User: How does a small protein grip a surface that mixes greasy patches, charged side chains and an exposed strand edge? The target is a carboxylesterase family protein from Microbacterium, possibly just one domain, and the binder has 66 residues.

Target: MEARRQQAAGSSPLGGAPGFQFAVDAGSLPRSPHEVLAGADVPLLIGSNTDEYRLWFPPAALARISEMKLLLGRLALRIPRRAVAAYRSAFPGATTGEIFGQLATDIMLRGPLTTLARARTAPTYVYEFAWRSPVRDLRAAHALELGFVFDRLGDPEAKRLAGAEAPQGLADEMHSAWVSFIKTGDPGWPVFGAERTTRLFDTDSATVPQRRTDALDLLP

Starting binder: MDFDIKEFLELVEPEKKLAKDYKKTLKEYIKKNGRNVLIFLYSIVLSEEKQKIFRAILEFLTKNSR

Here is the predicted structure of the unmutated complex.
Amino acid sequence: MEARRQQAAGSSPLGGAPGFQFAVDAGSLPRSPHEVLAGADVPLLIGSNTDEYRLWFPPAALARISEMKLLLGRLALRIPRRAVAAYRSAFPGATTGEIFGQLATDIMLRGPLTTLARARTAPTYVYEFAWRSPVRDLRAAHALELGFVFDRLGDPEAKRLAGAEAPQGLADEMHSAWVSFIKTGDPGWPVFGAERTTRLFDTDSATVPQRRTDALDLLP
Amino acid sequence: MDFDIKEFLELVEPEKKLAKDYKKTLKEYIKKNGRNVLIFLYSIVLSEEKQKIFRAILEFLTKNSR
Repeated sequence: MEARRQQAAGSSPLGGAPGFQFAVDAGSLPRSPHEVLAGADVPLLIGSNTDEYRLWFPPAALARISEMKLLLGRLALRIPRRAVAAYRSAFPGATTGEIFGQLATDIMLRGPLTTLARARTAPTYVYEFAWRSPVRDLRAAHALELGFVFDRLGDPEAKRLAGAEAPQGLADEMHSAWVSFIKTGDPGWPVFGAERTTRLFDTDSATVPQRRTDALDLLP
Repeated sequence: MDFDIKEFLELVEPEKKLAKDYKKTLKEYIKKNGRNVLIFLYSIVLSEEKQKIFRAILEFLTKNSR
């Protein structure tokens, strides 16, 4: 008798369809999900959106973020001064609030996923969703990729985020990549690897080395 | 410039609905068709606690802009 082994073979939280559901649910924990995913010996597809912060930080609120508030946030998060300079270079013309938003995106989301991807030995595929929604200047905000990944740009809630002119060709591409990954373990681009290879999803998608790593790698 | 956090928080409702509906769809599809793989979509898995942290930071940073 080995009920734990049989369950692990047929429905392991980390080893199969139920494991996928568990990893998704484990994402509700503060920071533990990345540690669980680092040790999993199965292919992983993970990524982030270029402007994740814009769902929560509207343009008018960003405009109110002063240099003093950026300084206070930088000190509280132990972000070195040279990192802020690197982010300003990476986003020419960005306002102080927009620089704060990009720092927040990378500290909370893109940084942790990058650390995870670098730590894994199992195949790991990383993307960046960069298509910019014009709706309320959301750009590539949090949630914008969902209608594309699921090929449901027509859903009312997806339209409220992506607008009526979201490119169906990108949705076809992204949906096909996720389906391929689910069925075969291969989404159609190379593993992250030492080159930090990333699929950049936009109207004209490309496979490139991870973007803005000179800035990202300065973050604590 | 006027701040209207209520206007932009109305966009969060679509995010929550999409995340809930699509999480179910993804789970069912993987169960029927999937290999032994993991998918991590922040828009589905980001905890409500982290979203509350982002909102608290926003409110702190924007208050008392006199």

Model: It has to bury nonpolar surface without stranding polar groups. In the starting model, two binder helices lie against the target, and a short strand between them pairs with the target's backbone. All structures and binding effects here are computed predictions, not measurements. Each candidate is compared with the template, the best design so far. Substitutions are always in the binder, and the residues they contact are the target's.

User: What about proline 14 to isoleucine with isoleucine 57 to leucine?

Model: Pro14, in the first helix, rests on Glu157, Arg160 and Leu161; Ile57, in the second, on Phe100. The pair is predicted to be advantageous and becomes the template. Ile14 keeps the same partners, Leu57 only grazes the target's Phe57 and Phe100, and salt bridges appear elsewhere, to Arg64 and Arg160. Removing proline may steady the helix, though neither substitution is tested alone.

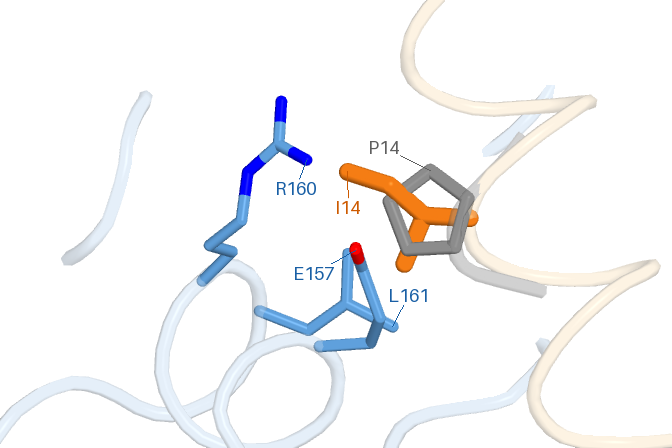
Proline 14 to isoleucine beside Glu157, Arg160 and Leu161, with the old side chain gray, the new one orange and target residues blue. Dashes in these pictures mark polar contacts in a single prediction; the text counts only contacts that most of the models share.

User: And glutamate 10 to serine, leucine 18 to phenylalanine, phenylalanine 40 to methionine and leucine 41 to isoleucine?

Model: Glu10 forms salt bridges with Arg136 and Arg160, and Leu18 touches Glu157 and Ala158. Phe40, on the strand, meets Leu45 and Ile46; Leu41 meets Glu145, Val149, Phe150 and Trp178. This candidate is a predicted loss. Phe18 adds contacts and Met40 keeps its partners, but Ser10 retains only a hydrogen bond to Arg160, and Ile41 leaves Val149. Lost charge pairing and looser packing may both contribute.

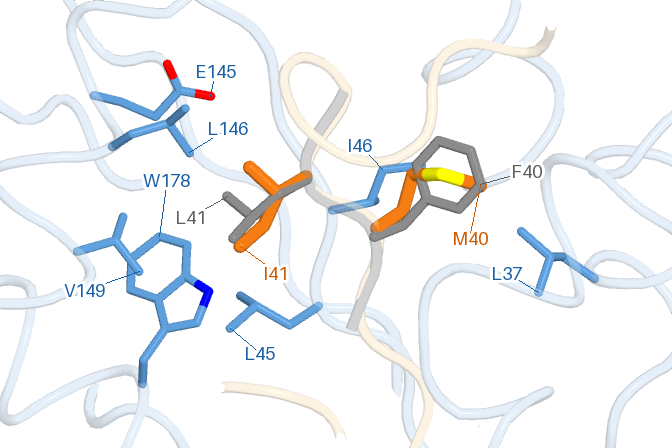
Phenylalanine 40 to methionine and leucine 41 to isoleucine, near Leu45, Ile46, Val149 and Trp178.

User: Arginine 35 to lysine?

Model: Arg35, in the loop before the strand, lies against Lys183 and Thr184 and hydrogen-bonds to the backbone of Ile182 and Thr184. Lysine is predicted to be tolerated, leaving the template unchanged. It merely brushes Ile182, so those interactions seem dispensable.

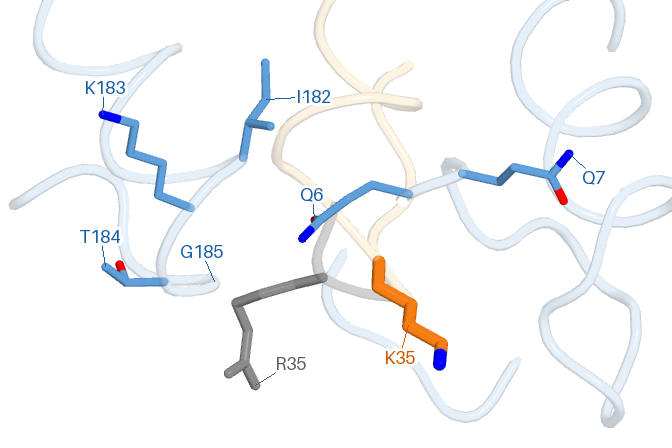
Arginine 35 to lysine near Ile182, Lys183 and Thr184.

User: Phenylalanine 40 to tyrosine?

Model: Phe40 pairs its backbone with Leu45 and sets its ring against Ile46. The prediction is no real change, so the template stays. Tyr40 keeps both interactions and adds Leu37; the hydroxyl apparently fits without contributing much.

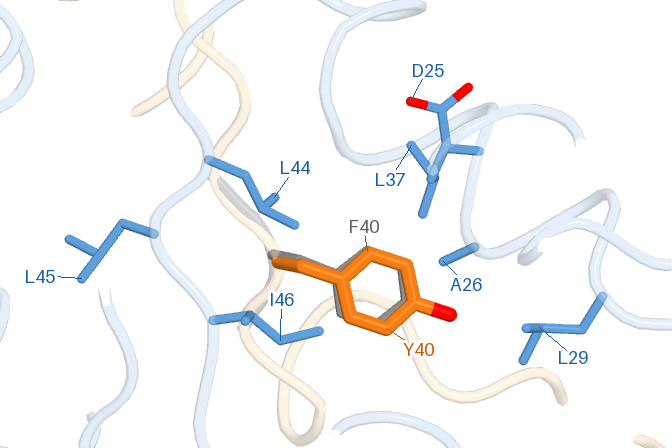
Phenylalanine 40 to tyrosine beside Leu37, Leu45 and Ile46.

User: Leucine 38 to methionine?

Model: Leu38, also on the strand, touches Val42 and Leu44 and makes backbone hydrogen bonds with Pro43 and Leu45. Methionine is predicted to be tolerated but is not carried forward. It additionally reaches Leu14, Leu37 and Ala40, perhaps with a cost in flexibility that offsets the wider contact.

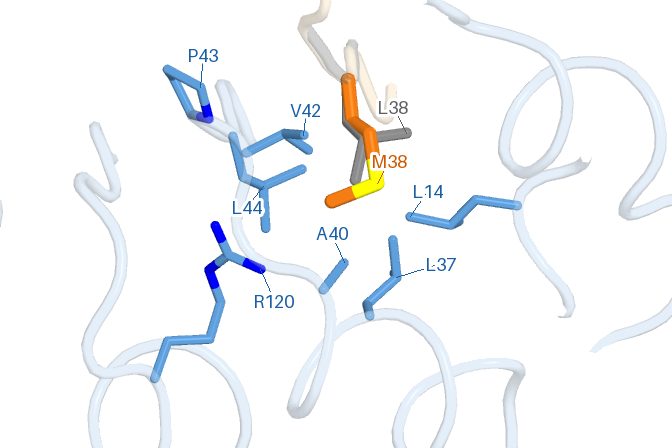
Leucine 38 to methionine among Leu14, Leu37, Val42 and Leu44.

User: Glutamate 15 to arginine with isoleucine 39 to serine?

Model: Glu15 lies against Leu55, His142 and Ala143; Ile39 against Trp178, Phe181 and Ile182. The pair is predicted to be neutral, and the template stands. Arg15 keeps those neighbors and hydrogen-bonds to His142, suggesting that reach matters more than charge here. Ser39 trades its packing for a hydrogen bond to Trp178.

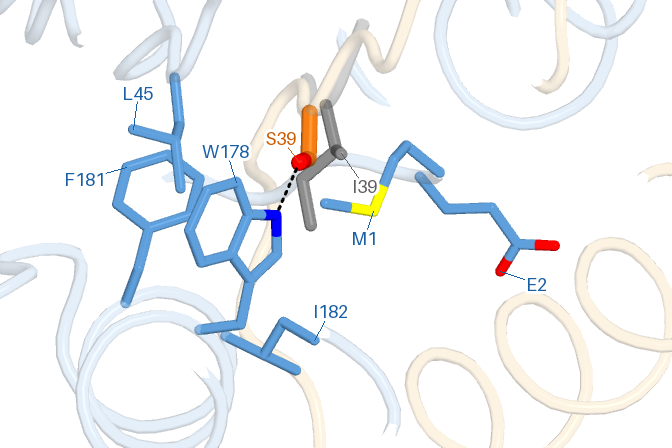
Isoleucine 39 to serine near Trp178, Phe181 and Ile182.

User: Leucine 58 to glutamate?

Model: Leu58, in the second helix, sits on the target's Phe57. Glutamate is predicted to be damaging and is dropped. It still touches Phe57 and adds Ala61, but a carboxylate is probably a poor neighbor for these nonpolar groups. Binder Asp2 also loses its salt bridge to Arg64.

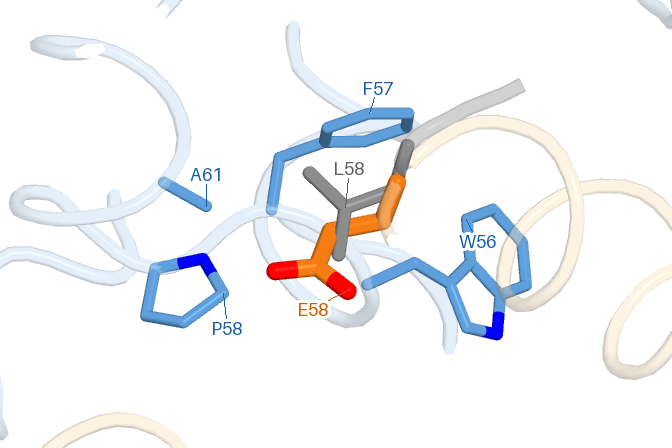
Leucine 58 to glutamate beside the target's Phe57 and Ala61.

User: What of arginine 35 to tyrosine, leucine 38 to threonine, phenylalanine 54 to histidine and leucine 57 to phenylalanine?

Model: Arg35 holds the Ile182 to Thr184 stretch, Leu38 covers Val42 and Leu44, and Phe54 meets Trp56, Phe57 and Met108. Leu57 lightly touches the target's Phe57 and Phe100. The result is a large predicted loss, so the template remains. The binder cannot be placed reliably, which leaves no new contacts to interpret. Making two greasy positions more polar could be responsible, but no substitution can be singled out.

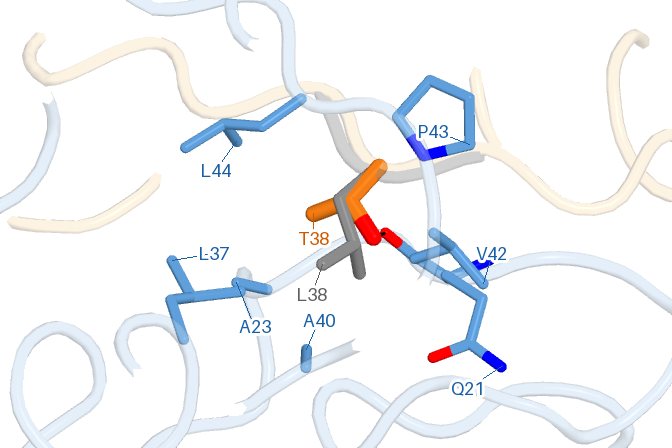
Leucine 38 to threonine near Val42, Pro43 and Leu44.

User: Leucine 38 to valine with leucine 41 to tryptophan?

Model: Leu38 lies on Val42 and Leu44, and Leu41 among Glu145, Val149, Phe150 and Trp178. Together the substitutions are predicted to be damaging, and neither is kept. Val38 preserves the strand pairing, while Trp41 adds Leu146 and a hydrogen bond to Glu145. However, binder Ile39 loses Trp178 and binder Tyr42 loses Ser48, so the bulky indole may be displacing its neighbors.

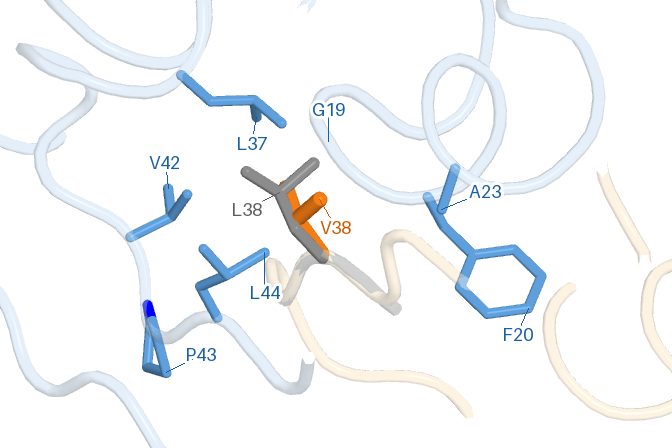
Leucine 38 to valine beside Leu37, Val42 and Leu44.

User: Leucine 38 to isoleucine with isoleucine 39 to valine?

Model: These strand neighbors face different patches: Val42 and Leu44 for Leu38, and Trp178, Phe181 and Ile182 for Ile39. A predicted gain makes this the new template. Ile38 adds Ala23 and Leu37, while Val39 gives up Trp178. Beta-branched residues suit strands, but the candidate with Val38 is a predicted loss, so the combined fit probably matters more than branching alone.

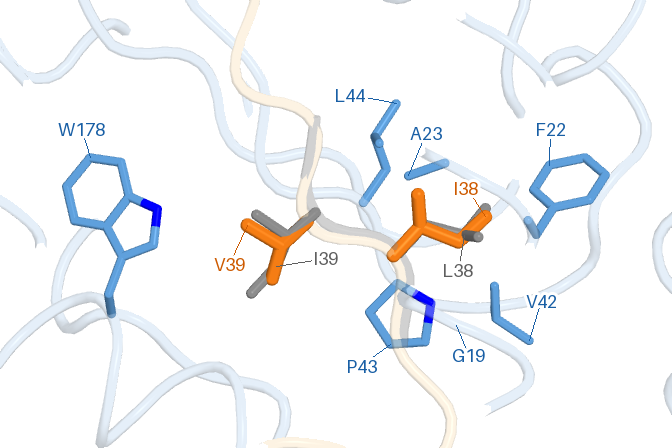
Leucine 38 to isoleucine and isoleucine 39 to valine, near Ala23, Val42, Leu44 and Trp178.

User: Phenylalanine 3 to tryptophan, phenylalanine 8 to tryptophan, threonine 62 to asparagine and serine 65 to tyrosine?

Model: Near the binder's ends, Phe3 touches Ala60 and Ala61, Phe8 meets Trp56, Thr62 meets Ala61, and Ser65 hydrogen-bonds to Arg64. The set is predicted to be tolerated, without replacing the template. Trp3 keeps only Ala60, Trp8 adds Pro58 and a hydrogen bond to Trp56's backbone, and Asn62 and Tyr65 shift to Lys69. These exchanges may simply cancel.

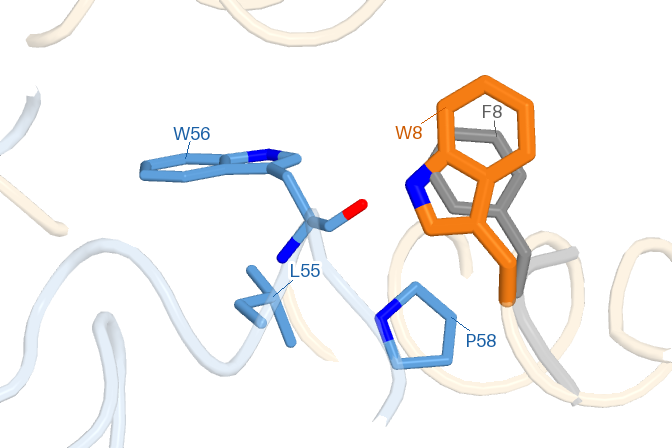
Phenylalanine 8 to tryptophan beside Leu55, Trp56 and Pro58.

User: Tyrosine 29 to methionine?

Model: Tyr29, late in the first helix, rests on Val179 and Ile182. Methionine is predicted to be advantageous and joins the template. It keeps Ile182 and exchanges Val179 for Phe150, while binder Asn33 also reaches Ile182. A flexible nonpolar chain probably fits this patch better than a rigid phenol.

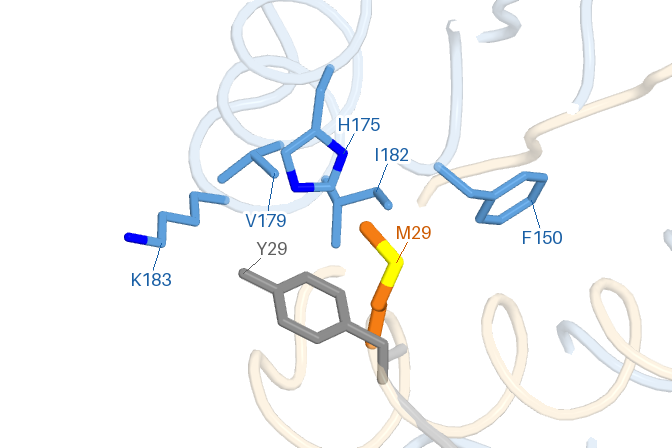
Tyrosine 29 to methionine among Phe150, Val179 and Ile182.

User: Glutamate 15 to aspartate with threonine 62 to tyrosine?

Model: Glu15 spans Leu55, His142 and Ala143, and Thr62 touches Ala61. This is predicted to be severely damaging, and the template is retained. Asp15 reaches only Leu55; Tyr62 keeps Ala61 and meets Arg64. Aspartate is shorter and less suited to helices than glutamate or arginine, making it a plausible cause, though the tyrosine cannot be excluded.

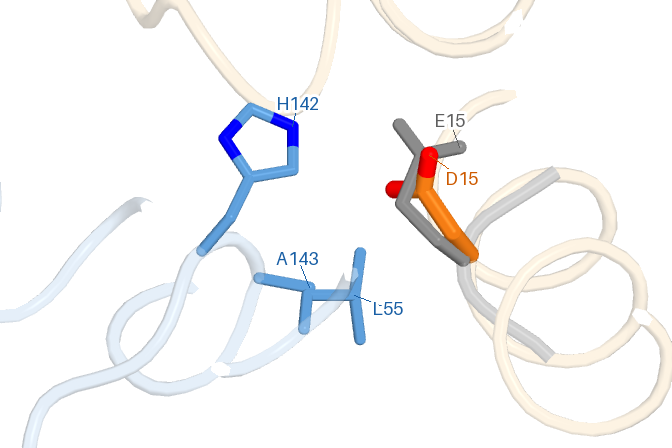
Glutamate 15 to aspartate near Leu55, His142 and Ala143.

User: Leucine 11 to methionine with aspartate 21 to lysine?

Model: In the first helix, Leu11 touches Leu55, Arg136 and Leu138, and Asp21 has no lasting partner. The pair gives a predicted gain and is carried forward. Met11 keeps both leucines, Lys21 forms a salt bridge with Asp155, and binder Lys17 gains one with Glu157. Better charge matching with this acidic patch is a likely reason, though methionine may contribute.

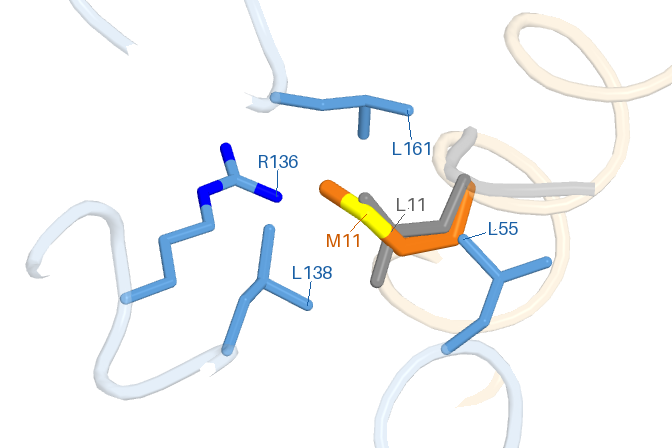
Leucine 11 to methionine beside Leu55, Arg136 and Leu138.

User: Asparagine 36 to aspartate, valine 45 to glutamate, isoleucine 53 to phenylalanine and leucine 61 to isoleucine?

Model: In the loops, Asn36 skims Val42 and Pro43, and Val45 has no consistent contact. In the second helix, Ile53 touches Met108, and Leu61 meets Phe57, Ile65 and Phe100. The set is predicted to be advantageous and becomes the template. Asp36 settles on Val42, and Glu45 touches Gly16 and hydrogen-bonds to Ala17's backbone. Phe53 extends to Leu77, Ala104 and Ile107, while Ile61 adds Ala61 and a backbone hydrogen bond to Lys69. Fuller nonpolar packing may explain the gain, but the credit cannot be divided.

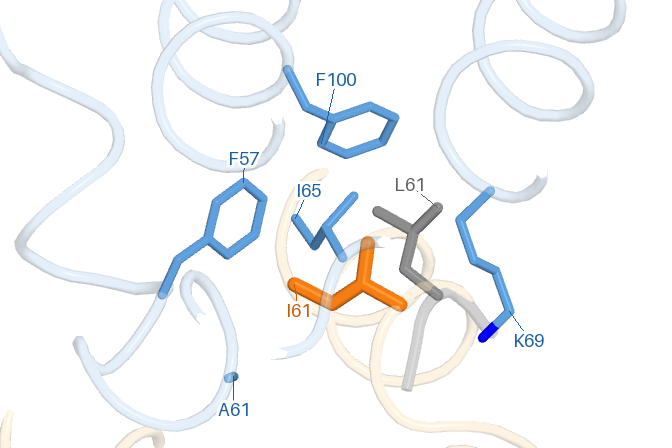
Leucine 61 to isoleucine among the target's Phe57, Ala61, Ile65, Lys69 and Phe100.

User: Which design is best overall, and what does this target want?

Model: That latest template, a large predicted gain over the start, with a confidently modelled interface.

Final binder: MDFDIKEFLEMVEIEKKLAKKYKKTLKEMIKKNGRDVIVFLYSIELSEEKQKFFRALLEFITKNSR

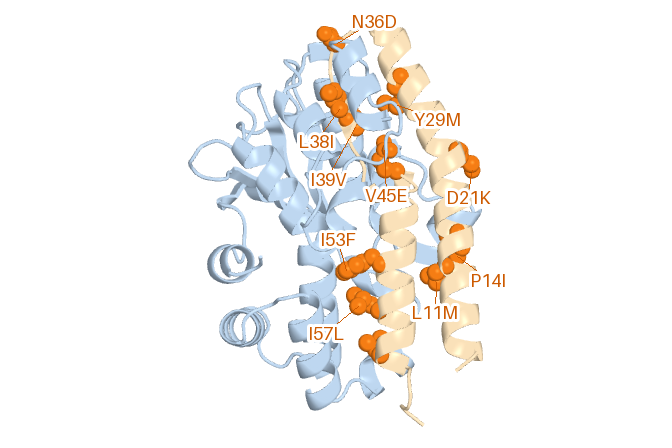
The final complex, with the target pale blue, the binder pale orange and side chains that differ from the start as orange spheres.

The predictions favor a nonpolar binder strand, Ile38, Val39 and Phe40, paired with the target's Pro43 and Leu45, followed by leucine at 41. In the first helix, they favor Ile14 against the target's Leu161, a long side chain at 15 reaching His142, and Met29 on Phe150 and Ile182. Charges should complement the target: binder Glu10 by its Arg136 and Arg160, and binder Lys17 and Lys21 by its Glu157 and Asp155. In the second helix, they favor aromatics at 53 and 54 around the target's Met108, and aliphatic residues at 57, 58 and 61 around its Phe57.

The clearest thing to avoid is glutamate at binder position 58. Shortening 10 or 15, replacing Leu41 and making 38 or 54 polar also accompany predicted losses, though only in combination with other substitutions. Extra contacts alone are not a dependable route to a predicted gain.